# Substitutions in a nanobody against a Novosphingobium cystatin domain-containing protein

Target: MKAGLAALIAGMLVASPTSAQPLAGGWSAGQTTNPEVREAARFAASQLGHHARLAHIDAASQQVVAGMNYRLTLRLTNRQRWEVTVWRQLDGTMKLNGKQRL

Starting nanobody, numbered sequentially along the chain: QVQLVESGGGPVEAGGSLRLSCAASGRTFSSRPLAWFRQAPGKEREFLSVLSWKTGRSSIADSVKGRFTMSRDPAKITVYLQMNGLKPEDTAVYYCAAIKRPSAGIPLNDKNVDDWGQGTQVTVSS

The two are predicted to dock like this:
Amino acid sequence: MKAGLAALIAGMLVASPTSAQPLAGGWSAGQTTNPEVREAARFAASQLGHHARLAHIDAASQQVVAGMNYRLTLRLTNRQRWEVTVWRQLDGTMKLNGKQRL
Amino acid sequence: QVQLVESGGGPVEAGGSLRLSCAASGRTFSSRPLAWFRQAPGKEREFLSVLSWKTGRSSIADSVKGRFTMSRDPAKITVYLQMNGLKPEDTAVYYCAAIKRPSAGIPLNDKNVDDWGQGTQVTVSS
């Protein structure tokens, strides 16, 4: 994505360079400060290993389903980075549907 | 099976509001999520929102987020779609639907529906 396009979407939270492209498949940018995004990130980190601890949420996107899918880029305190997909179901329970170490 | 009866549609001026109702009945209505879809002339059905009857939690499609909200009234066995800031492009037949029990986190479409209501027409004029 060119920098000018990212600027045109100010406040919409597409991550630079990272960016930002319109997200295919009904994904949209998520806010890393959103409490539900943070809850999903902590859940995903708890599933990544006995000593895995969340340090930062580097990027978030979300997709409306029966519930919500969150695709997150996480940084752990051990310096690992992961892309994870969390399904928050309508009953509030969460499932880790994907993980990939970056 | 779940029987679904929509009401509350009709003509409305642009910028206006409507609240659609969907009365649900049947022994198993509470075991499946309820959803709203719409179909504009010449277009495919579009998912709008889904609500868990048990928890009251809902999800709203991005296209109408901030304008439409979904809710329930357990005492009346009814779900609602509150539609604010209506635009001519919101003109459509609106359907209530009972969704198959979700087994995966995938986007919803008409293949996820067990039972449809008959639909209620919303017409937004300028």

Every structure here, and every gain, loss or tie in binding, is a computed estimate rather than a measurement.

## Proline 107 to leucine, leucine 108 to methionine

With proline 107 changed to leucine and leucine 108 to methionine, predicted affinity drops sharply. In the starting design, these CDR3 residues rest against the target's Gln63 and Ala66, respectively. The mutant cannot be placed reliably on the target, so the start remains the running best.

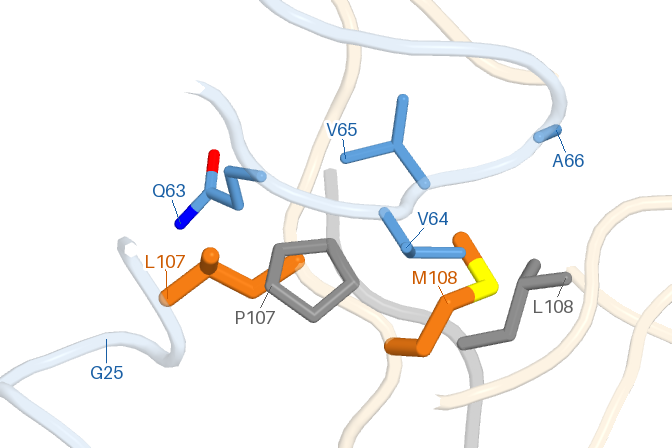
Proline 107 to leucine and leucine 108 to methionine near target Gln63 and Ala66, with old side chains gray, new ones orange and target residues blue. Here and below, any dashes link polar atoms that lie close in one sampled model; the text goes by what most predictions agree on, which may be fewer bonds.

## Arginine 57 to leucine, alanine 104 to arginine, glycine 105 to proline

Between the running best and this triple mutant, the better predicted binder is the mutant. In CDR2, Arg57 forms a salt bridge with the target's Glu36 and a hydrogen bond to its Leu90 backbone, but lies near the like-charged target Arg88. Leu57 keeps only the packing against Leu90.

In CDR3, position 104 just grazes the target's Trp87 either way. Pro105 trades glycine's backbone hydrogen bond to target Asn69 for packing against Val65, Asn69 and Trp87, and may stiffen the loop. Elsewhere, binder Ser59 gains a hydrogen bond to the target's Val65 backbone, while binder Phe47 leaves target Val64. All three substitutions are carried forward, their separate contributions unknown.

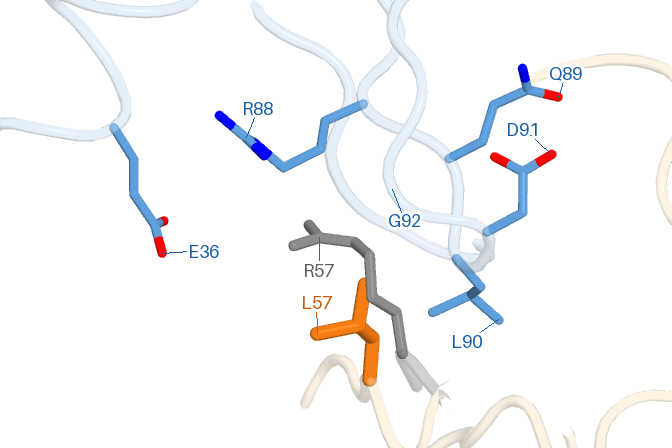
Arginine 57 to leucine, with target Glu36, Arg88 and Leu90.

## Proline 105 to histidine, proline 107 to tryptophan, leucine 108 to valine

For these three CDR3 substitutions, the model expects binding to fall steeply. No dependable complex emerges. Replacing both prolines may loosen the loop or crowd the target around Val65 and Gln63, though no single substitution can be blamed.

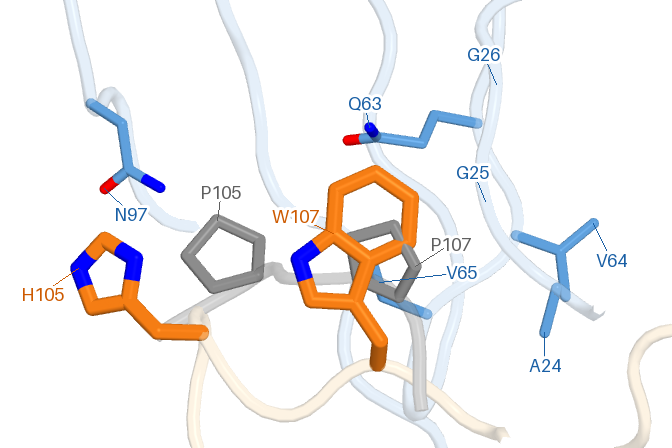
Proline 107 to tryptophan and proline 105 to histidine, with target Gln63, Val65 and Asn97.

## Proline 105 to glutamine

Here proline 105 alone becomes glutamine, and predicted binding is greatly diminished. The mutant has no trustworthy placement. A flexible, polar side chain probably cannot replace the compact ring lying against the target's Val65, Asn69 and Trp87.

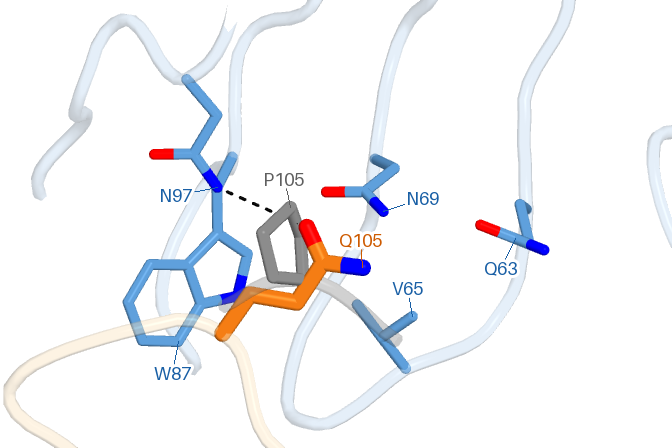
Proline 105 to glutamine, with target Val65, Asn69 and Trp87.

## Threonine 55 to methionine, leucine 108 to histidine

With threonine 55 changed to methionine and leucine 108 to histidine, affinity will probably decrease greatly. Thr55, in CDR2, hydrogen-bonds to the target's Leu90 backbone and touches its Asp91, while Leu108 brushes its Ala66. The mutant's position is uncertain. Methionine lacks threonine's hydroxyl, but either substitution could be responsible.

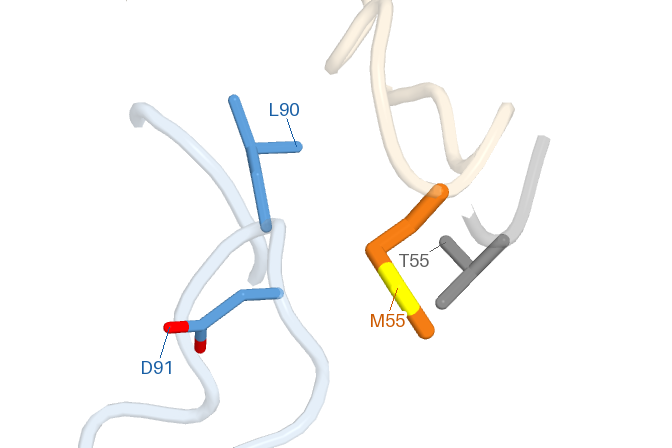
Threonine 55 to methionine, with target Leu90 and Asp91.

## Arginine 104 to phenylalanine, proline 107 to glutamate

Of the running best and this double mutant, the running best is predicted to bind far better. The mutant finds no convincing fit. Arg104 has little contact to lose, so suspicion falls, without proof, on replacing Pro107 beside the target's Gln63.

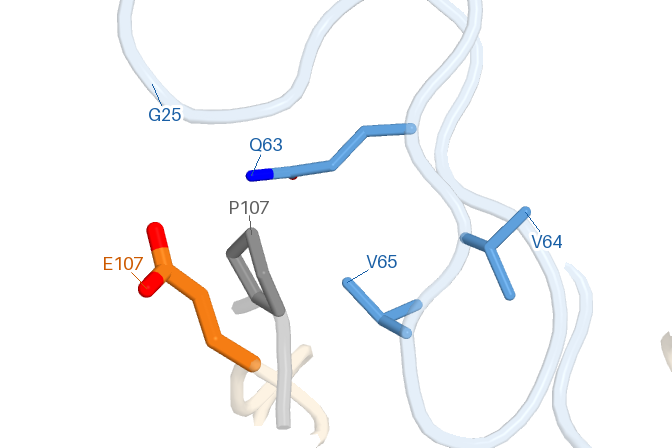
Proline 107 to glutamate, with target Gln63, Val64 and Val65.

## Serine 59 to phenylalanine

For serine 59 to phenylalanine, the model expects a large fall in binding. This CDR2 serine sits against the target's Gly67 and hydrogen-bonds to the backbone there and at Val65. Phenylalanine has no hydroxyl and is probably too bulky, and the model cannot settle on a complex.

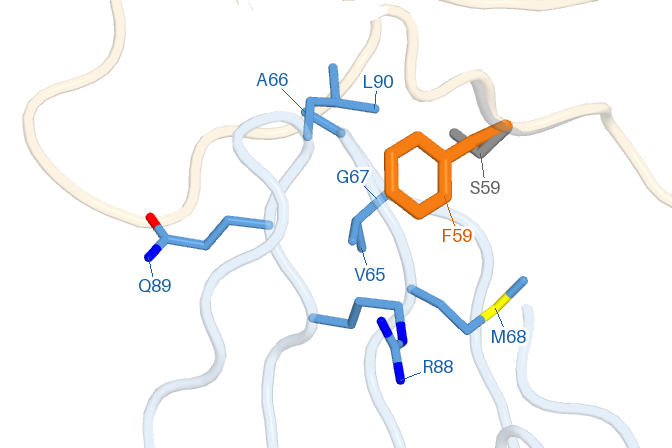
Serine 59 to phenylalanine, laid onto the earlier design's pose, with target Val65, Gly67 and Met68.

## Aspartate 114 to leucine

Here aspartate 114 becomes leucine, and predicted binding is enhanced. Neither residue at this CDR3 position makes lasting contact with the target, so the contacts do not explain the gain. The mutant becomes the running best.

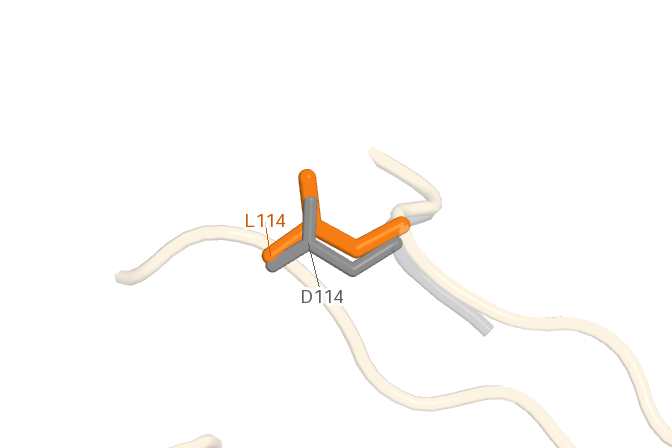
Aspartate 114 to leucine, with no target residue close enough to draw.

## Lysine 54 to arginine

With lysine 54 changed to arginine, affinity will probably stay put. The substitution preserves the charge at a CDR2 position that engages the target with neither side chain. Lys54 stays.

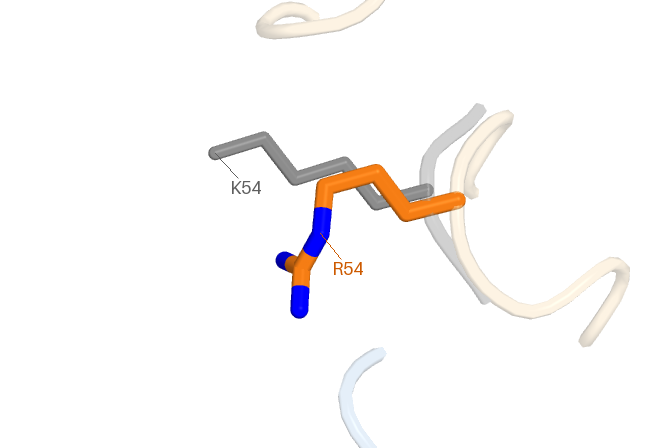
Lysine 54 to arginine, with no target residue near enough to show.

## Serine 103 to aspartate, isoleucine 106 to histidine

Against this double mutant, the running best is by far the better predicted binder. Before and after, CDR3 position 103 skims the target's Trp87, and 106 its Val65 and Ala66. However, the nanobody shifts. Its Pro33 and Pro102 gain contact with target Leu90 and Trp87, respectively, while its Ser59 loses the Val65 hydrogen bond and the packing against Gly67. That loss may explain the decline.

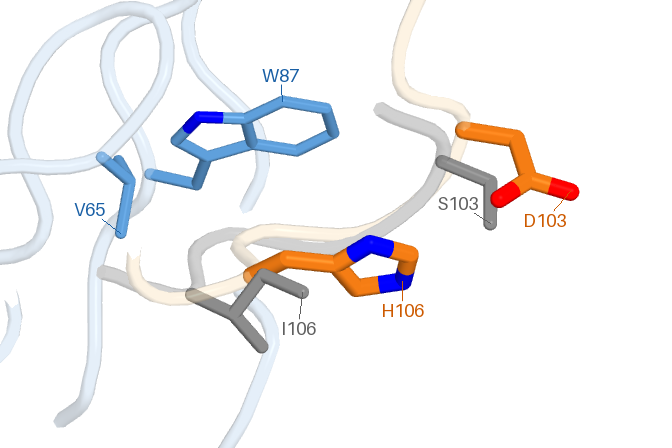
Isoleucine 106 to histidine and serine 103 to aspartate, with the old binder laid onto the new pose beside target Val65 and Trp87.

## Serine 58 to alanine

For serine 58 to alanine, the model expects binding to hold. Both side chains at this CDR2 position only graze the target's Leu90, so the hydroxyl seems dispensable. The running best is unchanged.

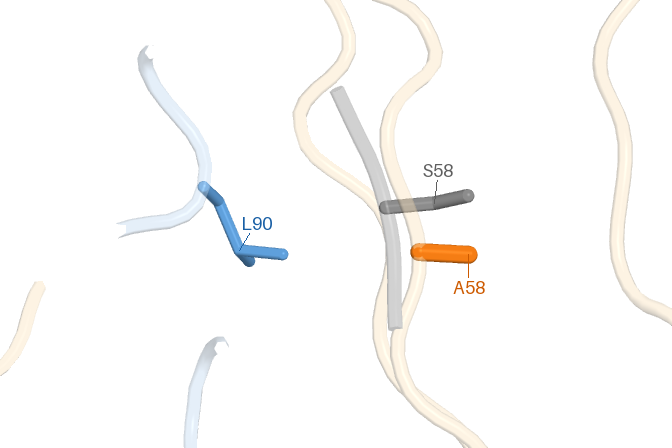
Serine 58 to alanine, with target Leu90.

## Serine 103 to tyrosine, proline 105 to isoleucine

Here serine 103 becomes tyrosine and proline 105 isoleucine, and predicted binding is much diminished. In the running best, Pro105 now also reaches the target's Asn97. The mutant cannot be positioned with confidence. Hydrophobicity alone may not replace proline, although Tyr103 could also crowd the target's Trp87.

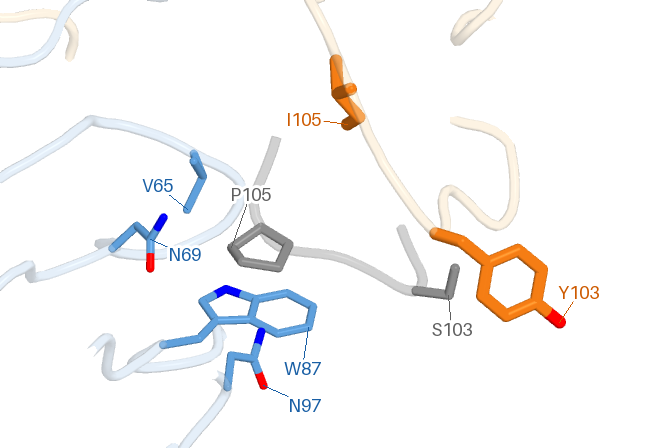
Proline 105 to isoleucine and serine 103 to tyrosine, laid onto the earlier design's pose, with target Val65, Asn69, Trp87 and Asn97.

## Serine 59 to aspartate

With serine 59 changed to aspartate, affinity will probably decrease. Asp59 gains a salt bridge with the target's Arg88 but loses both backbone hydrogen bonds, since a carboxylate cannot donate as a hydroxyl does. The nanobody shifts, forming new contacts with target Leu90 while its Thr55 lets go of Leu90 and Asp91. The salt bridge apparently does not repay these losses.

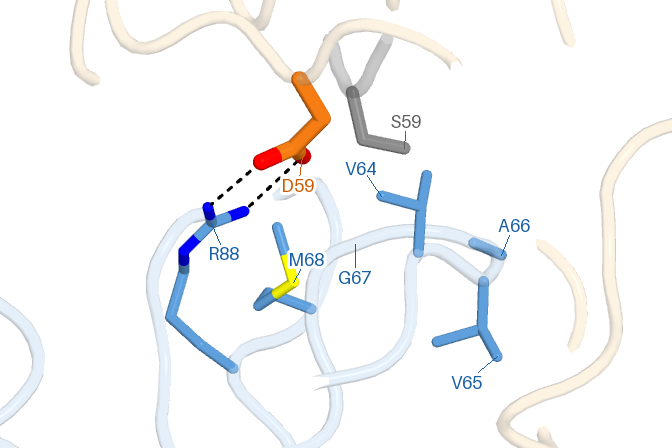
Serine 59 to aspartate, with target Val65, Gly67 and Arg88.

## Leucine 57 to lysine, isoleucine 106 to valine

Of the running best and this double mutant, the better predicted binder is the running best. Lys57 hardly reaches the target's Leu90, where leucine fits closely. The smaller Val106 no longer brushes target Ala66, and binder Leu108 also loses its packing there. Reduced nonpolar contact at either site could account for the drop.

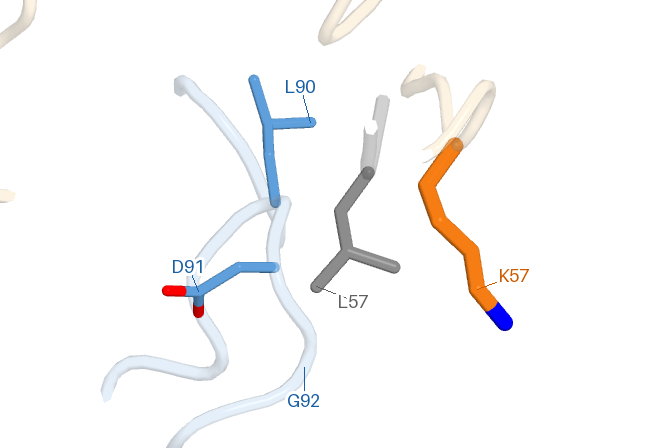
Leucine 57 to lysine, with target Leu90 and Asp91.

## Proline 33 to leucine, serine 103 to aspartate

For proline 33 to leucine with serine 103 to aspartate, the model expects binding to rise. In the running best, CDR1's Pro33 has no stable target contact, whereas the longer Leu33 reaches the target's Leu90. Asp103, like serine, only skims target Trp87. The leucine contact is the likelier cause, though it is not tested alone, and His106 now looks the likelier culprit in the earlier Asp103 mutant. Both substitutions join the running best.

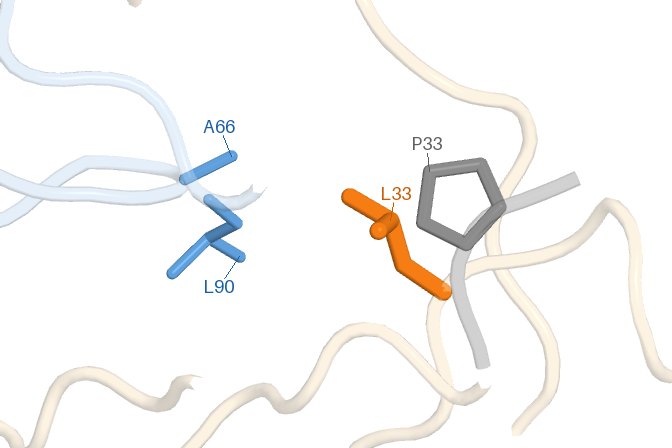
Proline 33 to leucine, with target Ala66 and Leu90.

## Proline 105 to phenylalanine

Here proline 105 becomes phenylalanine, and predicted binding is severely diminished. Phe105 still meets the target's Trp87 and Asn97 but loses Val65 and Asn69. As with glutamine, the result suggests that proline's shape and rigidity matter.

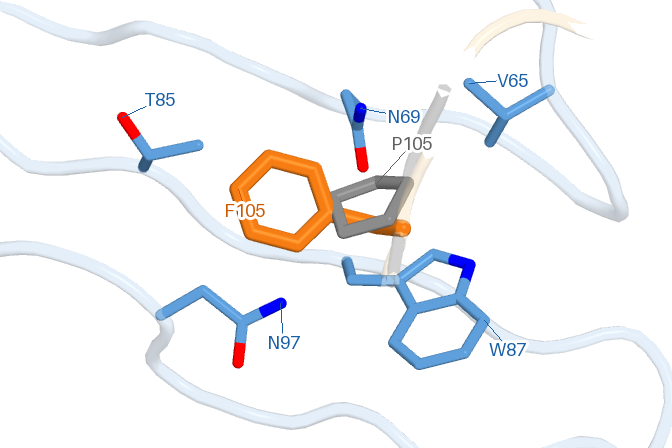
Proline 105 to phenylalanine, with target Val65, Asn69, Trp87 and Asn97.

## Serine 58 to alanine, with Leu33 and Asp103 present

With serine 58 changed to alanine in the updated running best, affinity will probably stay put. Contact with the target's Leu90 is again marginal for both residues, and Ser58 remains.

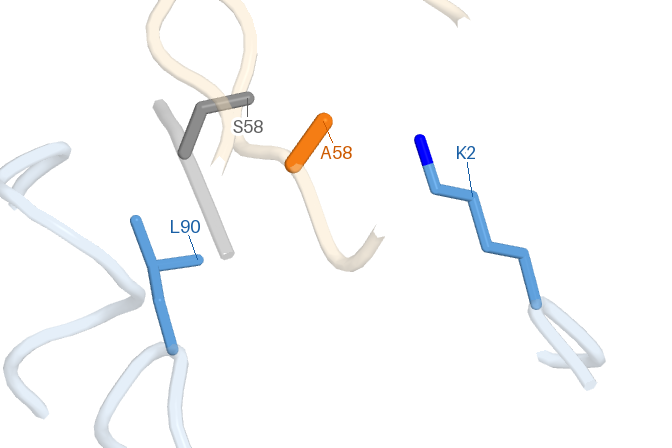
Serine 58 to alanine, with target Lys2 and Leu90.

## Threonine 55 to serine, asparagine 109 to threonine

Between the running best and this double mutant, neither is predicted to bind better. Ser55 keeps the hydrogen bond to the target's Leu90 backbone but loses contact with Asp91, suggesting that the hydroxyl matters more than the methyl. CDR3 position 109 has no consistent target contact either way. Neither substitution is kept.

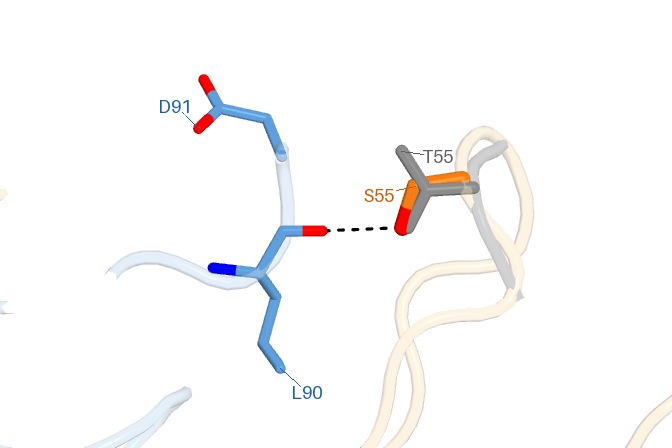
Threonine 55 to serine, with target Leu90 and Asp91.

## What the predictions favor

The best design overall is: QVQLVESGGGPVEAGGSLRLSCAASGRTFSSRLLAWFRQAPGKEREFLSVLSWKTGLSSIADSVKGRFTMSRDPAKITVYLQMNGLKPEDTAVYYCAAIKRPDRPIPLNDKNVLDWGQGTQVTVSS

It carries Leu33, Leu57, Asp103, Arg104, Pro105 and Leu114. Its interface is modelled with confidence, and it is predicted to bind far better than the start.

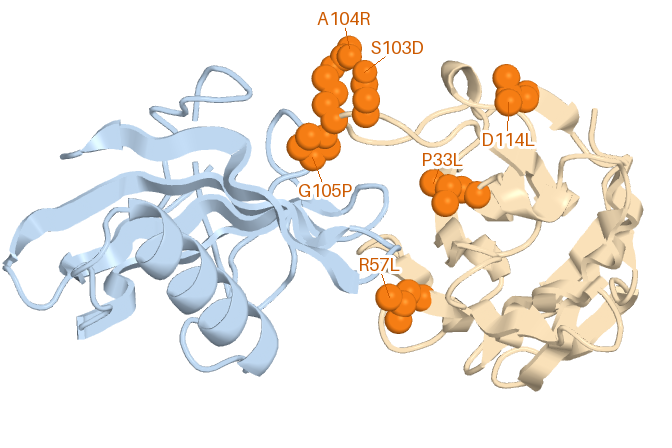
The final complex, with the target pale blue, the binder pale orange and side chains that differ from the start as orange spheres.

The predictions favor a largely nonpolar surround for the target's Leu90, supplied by binder Leu33, Val50, Ser52 and Leu57. They also favor small hydroxyl side chains facing the target's backbone: threonine or serine at binder position 55 for Leu90, and serine at 59 for Val65 and Gly67. Framework Asp62 adds a hydrogen bond to target Ser28.

In CDR3, they favor proline at 105, against the target's Val65, Asn69, Trp87 and Asn97. Binder Pro107 covers target Gln63, while Pro102 and Leu108 meet target Ala66. Leucine is preferred to aspartate at binder position 114 for reasons the contacts leave open, and positions 54, 58 and 109 tolerate the mild substitutions tried.

The changes to avoid are replacing Pro105 and putting bulk or negative charge at 59. Replacing Ile106, Pro107 or Leu108 also looks risky, although each is only changed alongside other residues.